Student: Which surface of the target, the toxin ParE1/3/4 from Hyphomicrobiales, does this nanobody cover?
Target: MRHIRWSTAAEADFDEIITFIAAANHVAAEKIEQLIEDRVDRLRDFPNLGRIGKPENTRELLIIGTPYFAVYILDSDPLVLRILHGAQRWPPTDPE
Starting nanobody: QVQLVESGGGSVQAGGSLRLSCAASGTTDNIYLMGWFRQAPGKEREGVAALEPLSGGTYYADSVKGRFTVSLDNAKNTVYLQMNSLKPEDTALYYCAADLAPRDGRSYGGTWDYWGQGTQVTVSA

Structure prediction before any mutation:
Amino acid sequence: MRHIRWSTAAEADFDEIITFIAAANHVAAEKIEQLIEDRVDRLRDFPNLGRIGKPENTRELLIIGTPYFAVYILDSDPLVLRILHGAQRWPPTDPE
Amino acid sequence: QVQLVESGGGSVQAGGSLRLSCAASGTTDNIYLMGWFRQAPGKEREGVAALEPLSGGTYYADSVKGRFTVSLDNAKNTVYLQMNSLKPEDTALYYCAADLAPRDGRSYGGTWDYWGQGTQVTVSA
């Protein structure tokens, strides 16, 4: 069975997103939290669901039903690197 | 409130082909991912192939890549799994599964929203 690993940055991204939404709407925050967790969890069954990302060896998984996407890499298990809003710049311009 | 009904399983000799069908009914508008899984006796259930209905994107386990093809008939809400060049190790109970967006409940342990009853595929040497 595959395990989904989360980087510290991805955990921080996730917490910030949920905290921001919950400040305005607890119900919406719970739904988005569940969608992100469930979409990422599908990588256990189909680790190549994400499209190939721009940084080499990365993939990008759209979190359907939200404006967010997960950036991850495939080693032996998927490692989620970031959870980003579609309007955010990725990859960072510096360092490349 | 989605029902999934698999069909097309059976027995075939190695090198043969089978086509599985998964007919989806009910409130299918929210299905964002459809998947085929299989489980052989004494083994864990494994993902075989998946399809995104909106984009048409398809995904395959390495063990079946190049031999199996998943496809969708939107008019019938039916997903197919064409299985070619079958091997004895493909013998398993094959399940169809669907994930919805938005989800109706919390998923634990990676469980998909809806599952079919399964259809048996047996490949003899």

Tutor: It covers a charged helical face, including the target's Gln34, Asp38, Arg39, Arg42 and Asp45, and the hydrophobic loop residues Phe46, Leu49 and Ile64. Numbering is sequential along each chain, not an antibody scheme. All structures and outcomes here are computed, and none has experimental support.

Student: The binder's Ala101, in CDR3, grazes the target's Arg39 and Ile64. Does binding drop with A101L?

Tutor: No, predicted binding holds steady, so the starting nanobody remains the working design. Leucine rests against Ile64, but that added hydrophobic contact apparently counts for little alone.

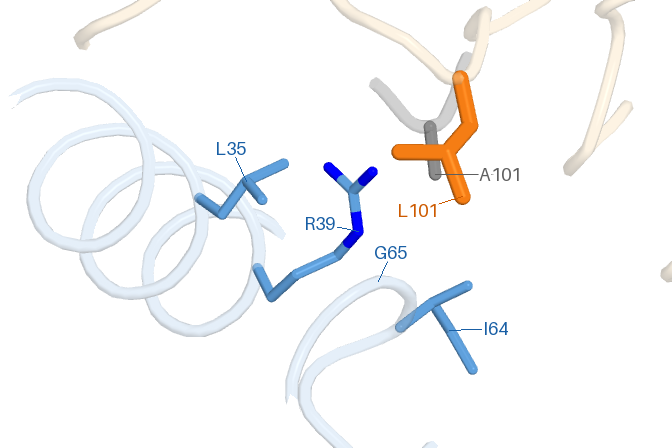
A101L near the target's Leu35, Arg39 and Ile64, with the old side chain gray, the new one orange and target residues blue. The close-ups each come from a single predicted structure, whose polar contacts are dashed; the text goes by what most predictions agree on, which may be fewer bonds.

Student: In CDR3, Thr111 hydrogen-bonds through its backbone to the target's Arg42, while Asp113 has no lasting contact. How does T111E/D113A affect affinity?

Tutor: There is no discernible predicted effect. Glu111 keeps the backbone bond, which needs no particular side chain, and Ala113 stays clear of the target. The binder's Glu52 gains a salt bridge to the target's Arg39, without evident benefit.

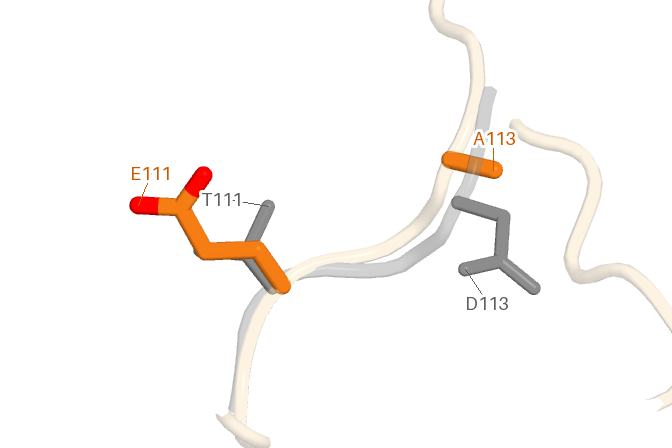
T111E/D113A, with no target residue close enough to draw.

Student: CDR1's Tyr32 lies against the target's Arg39 and Ile64. In CDR3, Arg103 forms a salt bridge with Asp38, Gly105's backbone bonds to Gln34, and Trp112 covers Arg42 and Phe46 while hydrogen-bonding to Asp45. What's the likely effect of Y32D/R103Q/G105K/W112E?

Tutor: Likely a large loss in binding, with no reliable pose. Removing a salt bridge and replacing two aromatics with acids could each be costly.

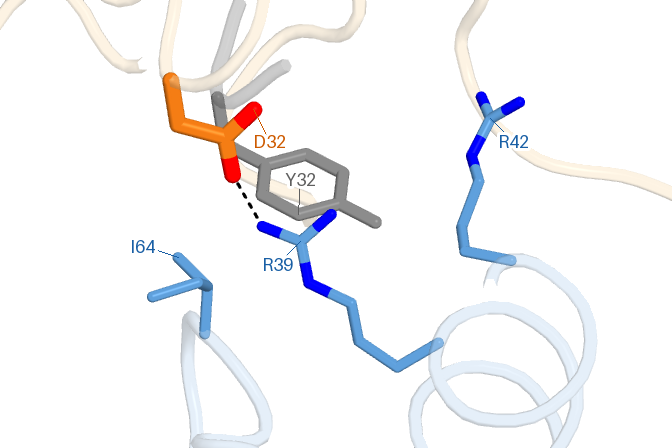
Y32D beside the target's Arg39, Arg42 and Ile64.

Student: Does Y32F/E52S/D99Q/G109R lose or gain affinity? Besides Tyr32, it changes CDR2's Glu52, which brushes the target's Leu49, and CDR3's Asp99 and Gly109, which respectively form a salt bridge with Arg42 and skim Asp41.

Tutor: It loses much of its predicted affinity, and its placement is uncertain. Neutral glutamine cannot supply the charge that pairs with Arg42, a plausible cause among four changes.

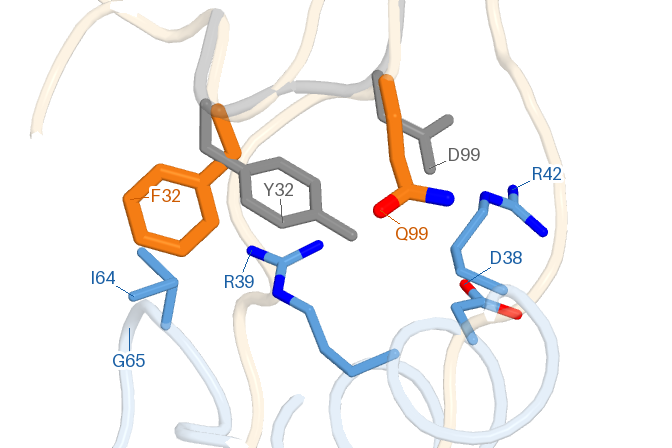
Y32F/D99Q laid onto the earlier design's pose, near the target's Asp38, Arg39, Arg42 and Ile64.

Student: CDR1's Leu33 contacts the target's Leu49, and CDR3's Pro102 just reaches Leu35. Tell me whether L33Y/A101P/P102F/G105D, which also alters the light contact at 101 and the Gln34 partner at 105, gains or loses affinity.

Tutor: Neither; predicted affinity is about unchanged. Tyr33 still meets Leu49, Pro101 meets Ile64, and Phe102 lies against the target's Lys31 and Leu35. This packing may offset the loss of Gly105's bond, Tyr32's contact with Arg39 and Gly110's backbone bond to the target's Asp41.

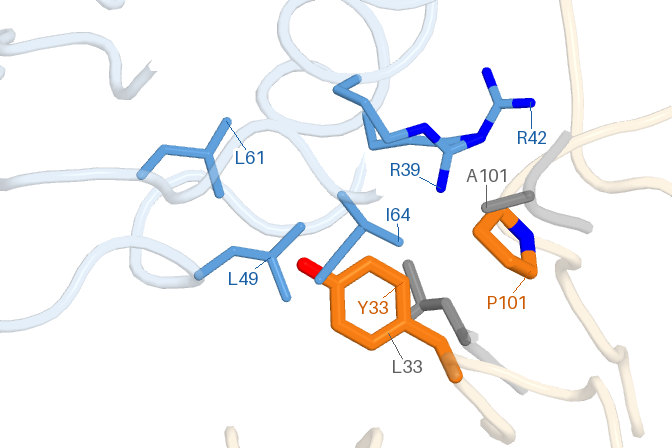
L33Y/A101P near the target's Arg39, Leu49 and Ile64.

Student: CDR2's Ala50 sits against the target's Phe46. Does A50L/P102E/R103F/G105L, which also replaces the residues facing Leu35, Asp38 and Gln34, improve affinity?

Tutor: No, predicted affinity drops sharply, leaving no convincing pose. Leucine may crowd Phe46, and phenylalanine cannot form the Asp38 salt bridge, but these effects aren't separable here.

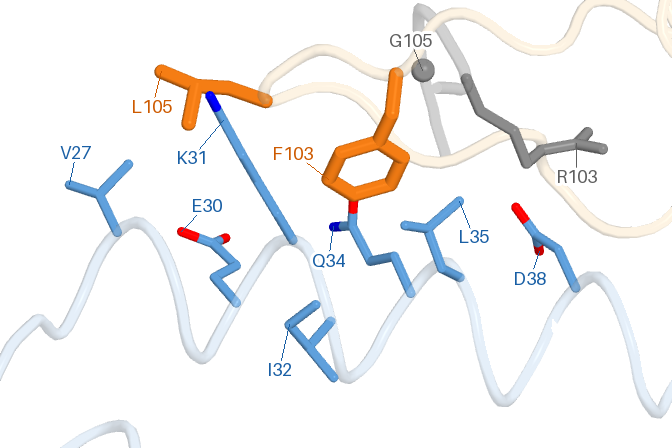
R103F/G105L near the target's Lys31, Gln34, Leu35 and Asp38.

Student: CDR2's Tyr59 lies along the target's Asn48 and Leu49, hydrogen-bonding to Leu49's backbone, and Trp112 spans Arg42, Asp45 and Phe46. Does binding drop with Y59N/W112M?

Tutor: Yes, predicted binding drops. Asn59 still touches both neighbors and bonds to Asn48's backbone instead, but Met112 retains only Arg42. The binder's Leu33 picks up Arg42 and Phe46, and Glu52 pairs with Arg39, apparently too little to replace two aromatic rings and the Asp45 bond.

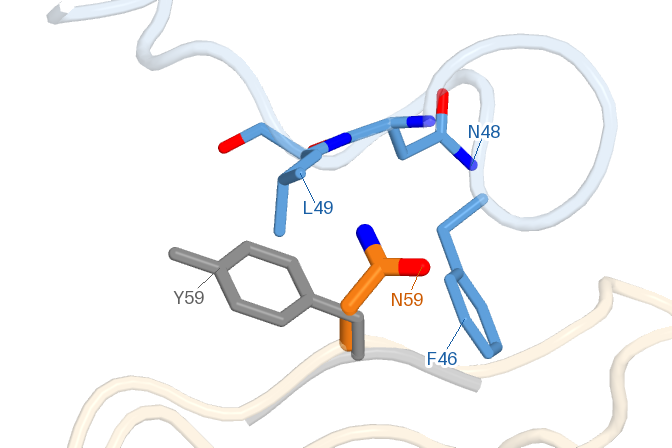
Y59N beside the target's Phe46, Asn48 and Leu49.

Student: Evaluate Y32A/L33M/R106I/W112F. It changes the contacts with the target's Arg39, Ile64, Leu49 and the Phe46 patch, plus CDR3's Arg106, which brushes Gln34.

Tutor: Predicted affinity decreases greatly, and no dependable pose emerges. Phenylalanine lacks tryptophan's hydrogen-bond donor for Asp45, though the other mutations may contribute.

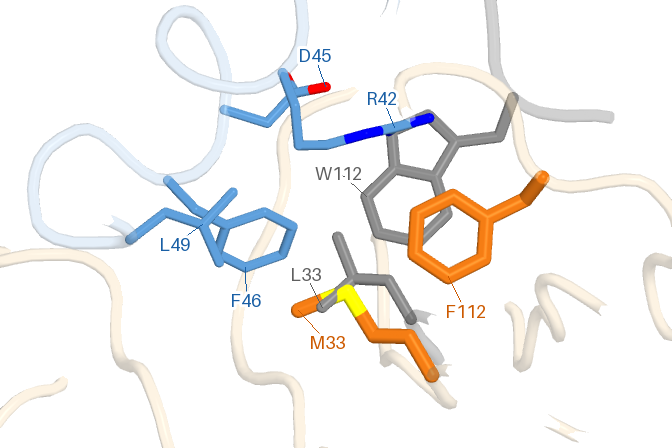
W112F/L33M near the target's Arg42, Asp45, Phe46 and Leu49.

Student: What's the likely effect of Y59W/R106Q/S107D/G110N? Tyr59 lines the target's Asn48 and Leu49; in CDR3, Arg106 grazes Gln34, Ser107 grazes Gln34 and Asp38, and Gly110's backbone bonds to Asp41.

Tutor: Likely a loss in binding, with the pose left uncertain. Tryptophan may fit poorly at 59, or the new acid at 107 may repel Asp38.

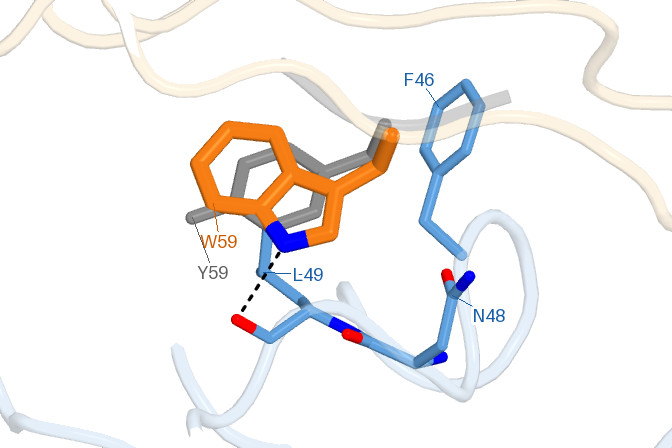
Y59W beside the target's Phe46, Asn48 and Leu49.

Student: Does E52R/A101L/P102V/T111E lose or gain affinity? The first three residues lightly touch the target's Leu49, Arg39, Ile64 and Leu35, and Thr111's backbone bonds to Arg42.

Tutor: It gains predicted affinity and becomes the working design. Arg52 hydrogen-bonds to Leu49's backbone, Leu101 meets Ile64 and makes a backbone bond to Arg39, and Leu33 reaches Arg42. Glu111 keeps its bond, Val102 has no lasting contact, and Gly110 releases Asp41. A101L and T111E appeared earlier without benefit, so the other mutations, or the combination, probably matter.

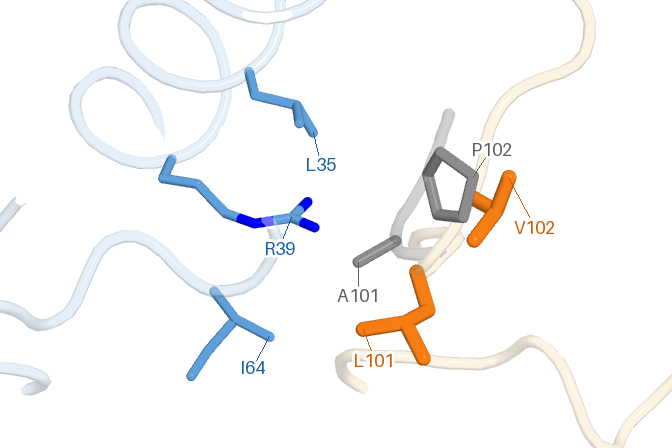
A101L/P102V near the target's Leu35, Arg39 and Ile64.

Student: Ala50 still sits against the target's Phe46. Tell me whether A50W gains or loses affinity.

Tutor: It suffers a large predicted loss, with no trustworthy pose. This mutation stands alone, so the inference is firmer: alanine probably fills a tight space that cannot take tryptophan.

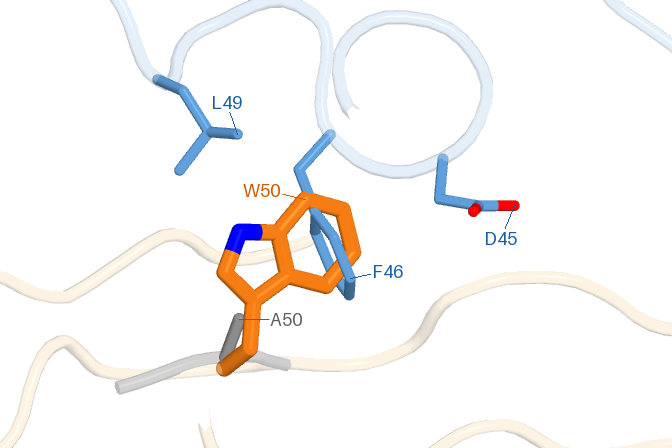
A50W laid onto the earlier design's pose, beside the target's Asp45, Phe46 and Leu49.

Student: Tyr32 rests on the target's Arg39 and Ile64, while Ser107 now has no stable contact. Does Y32N/S107T improve affinity?

Tutor: Yes, predicted affinity improves, and both mutations join the working design. Asn32 only skims Arg39 and Ile64, Thr107 brushes Gln34, and the hydrogen bonds from Arg52 and Glu111 disappear. These contacts don't explain the gain, but they show that this design can do without a ring at 32.

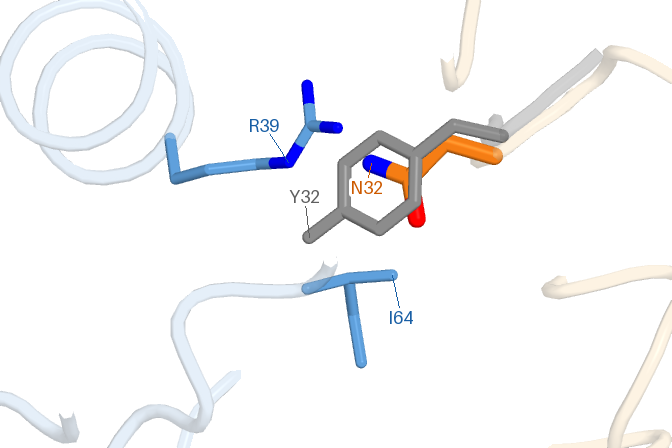
Y32N beside the target's Arg39 and Ile64.

Student: A50W/D99T changes the residues facing the target's Phe46 and Arg42. Does binding drop?

Tutor: Yes, predicted binding drops steeply, without a credible pose. Threonine cannot form the salt bridge, but A50W was already damaging alone, so this says little about position 99.

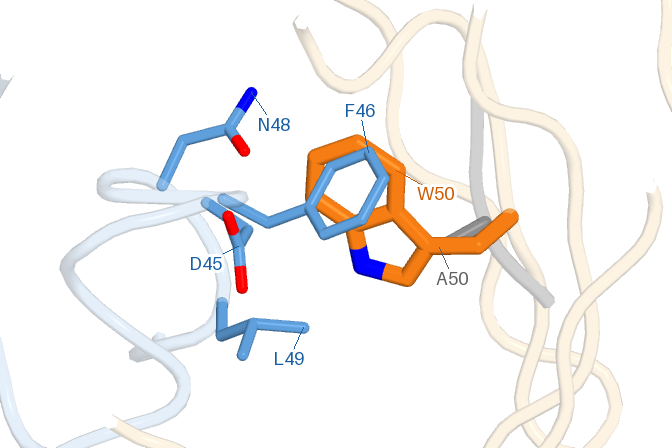
A50W laid onto the earlier design's pose, near the target's Asp45, Phe46, Asn48 and Leu49.

Student: Asp113 still makes no lasting contact with the target. How does D113A alone affect affinity?

Tutor: Predicted affinity increases, and the working design takes it up. Ala113 makes no contact either, but the binder's Arg103 now lies against the target's Gln34, replacing Arg106 there, and no longer sits near the like-charged Arg42. Removing the acid may let CDR3 settle differently. That seems to depend on context, since T111E/D113A did nothing for the starting nanobody.

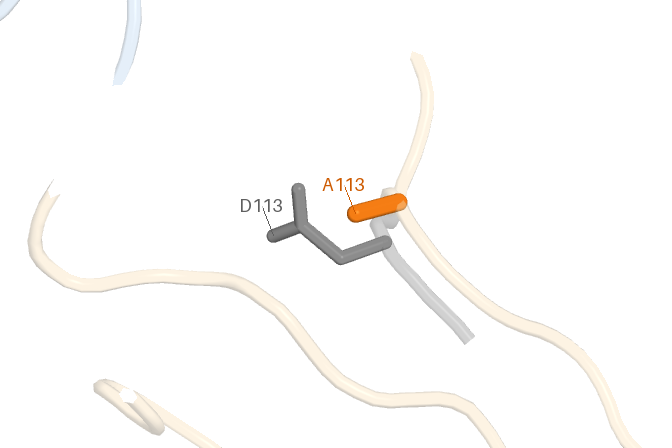
D113A, with no target residue near enough to draw.

Student: What's the likely effect of D29S/N32Y/R52I/V102I? Asn32 now rests on the target's Arg39, Arg52 grazes Leu49 and Ile64, and neither CDR1's Asp29 nor Val102 has a stable contact.

Tutor: Likely a large loss in binding. Tyr32 regains Ile64, while the other three new residues make no lasting contact. Tyr59 loses the target's Asn48, and Arg103 leaves Gln34 and nears Arg42 again. Renewed repulsion may contribute, though no single mutation can be blamed.

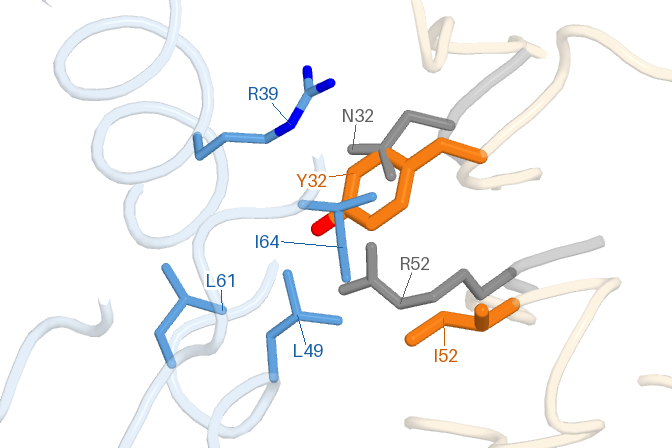
N32Y/R52I near the target's Arg39, Leu49 and Ile64.

Student: Does N32H/L33I/D99E/L101V lose or gain affinity? Asn32 and Leu101's backbone engage the target's Arg39, Leu33 touches Arg42 and Leu49, and Asp99 pairs with Arg42.

Tutor: It loses heavily in predicted affinity, and its pose is unresolved. Glutamate keeps the charge but is longer, which may misalign the salt bridge; the branching of isoleucine and valine could also disturb the loops.

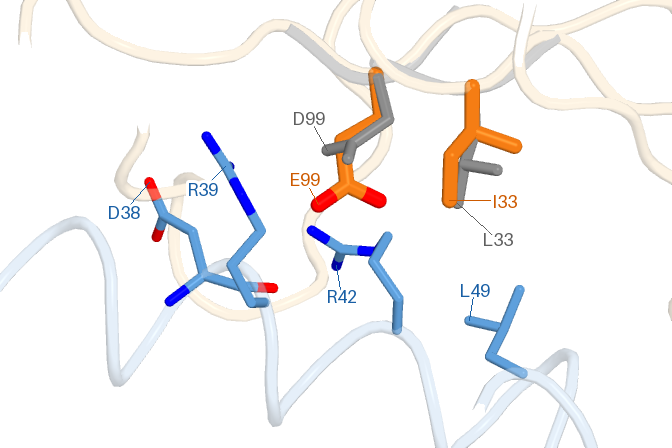
D99E/L33I laid onto the earlier design's pose, near the target's Asp38, Arg39, Arg42 and Leu49.

Student: Which design comes out best overall?

Tutor: The one carrying Y32N/E52R/A101L/P102V/S107T/T111E/D113A. It is predicted to bind far better than the starting nanobody, with a confidently modelled interface.
Final nanobody: QVQLVESGGGSVQAGGSLRLSCAASGTTDNINLMGWFRQAPGKEREGVAALRPLSGGTYYADSVKGRFTVSLDNAKNTVYLQMNSLKPEDTALYYCAADLLVRDGRTYGGEWAYWGQGTQVTVSA

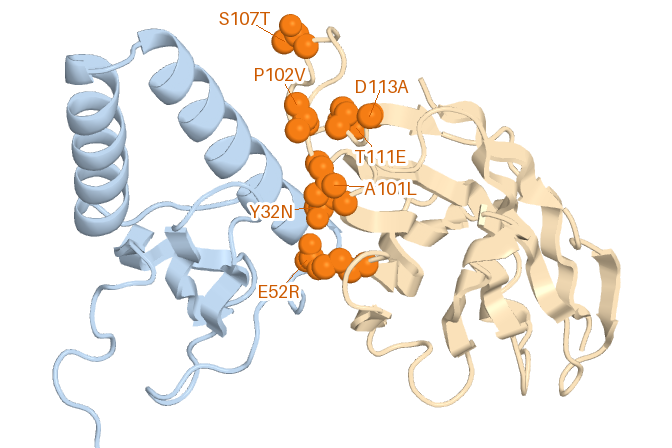
The whole final complex, with the target pale blue, the binder pale orange and side chains that differ from the start as orange spheres.

Student: So what does this target want from a binder?

Tutor: The predictions favor complementary charges along its helix: the binder's Asp99 for the target's Arg42, and Arg103 for Asp38, held away from Arg42. The target's Phe46 suits a hydrophobic surround of framework Phe37, small Ala50 and Trp112, which also hydrogen-bonds to Asp45. The binder's Leu33 and Tyr59 cover the target's Leu49, although tyrosine at 33 is tolerated in one combination. The backbones of Leu100 and Leu101 hold the target's Arg39, and that of Gly110 holds Arg42.

Away from this core, the predictions favor Asn32 together with Thr107, and a neutral Ala113 in the final context. They argue against bulk at 50 and against replacing Tyr59, Asp99, Arg103 or Trp112, though those four are only ever changed alongside other residues. Extra contact alone is no reason to expect tighter binding.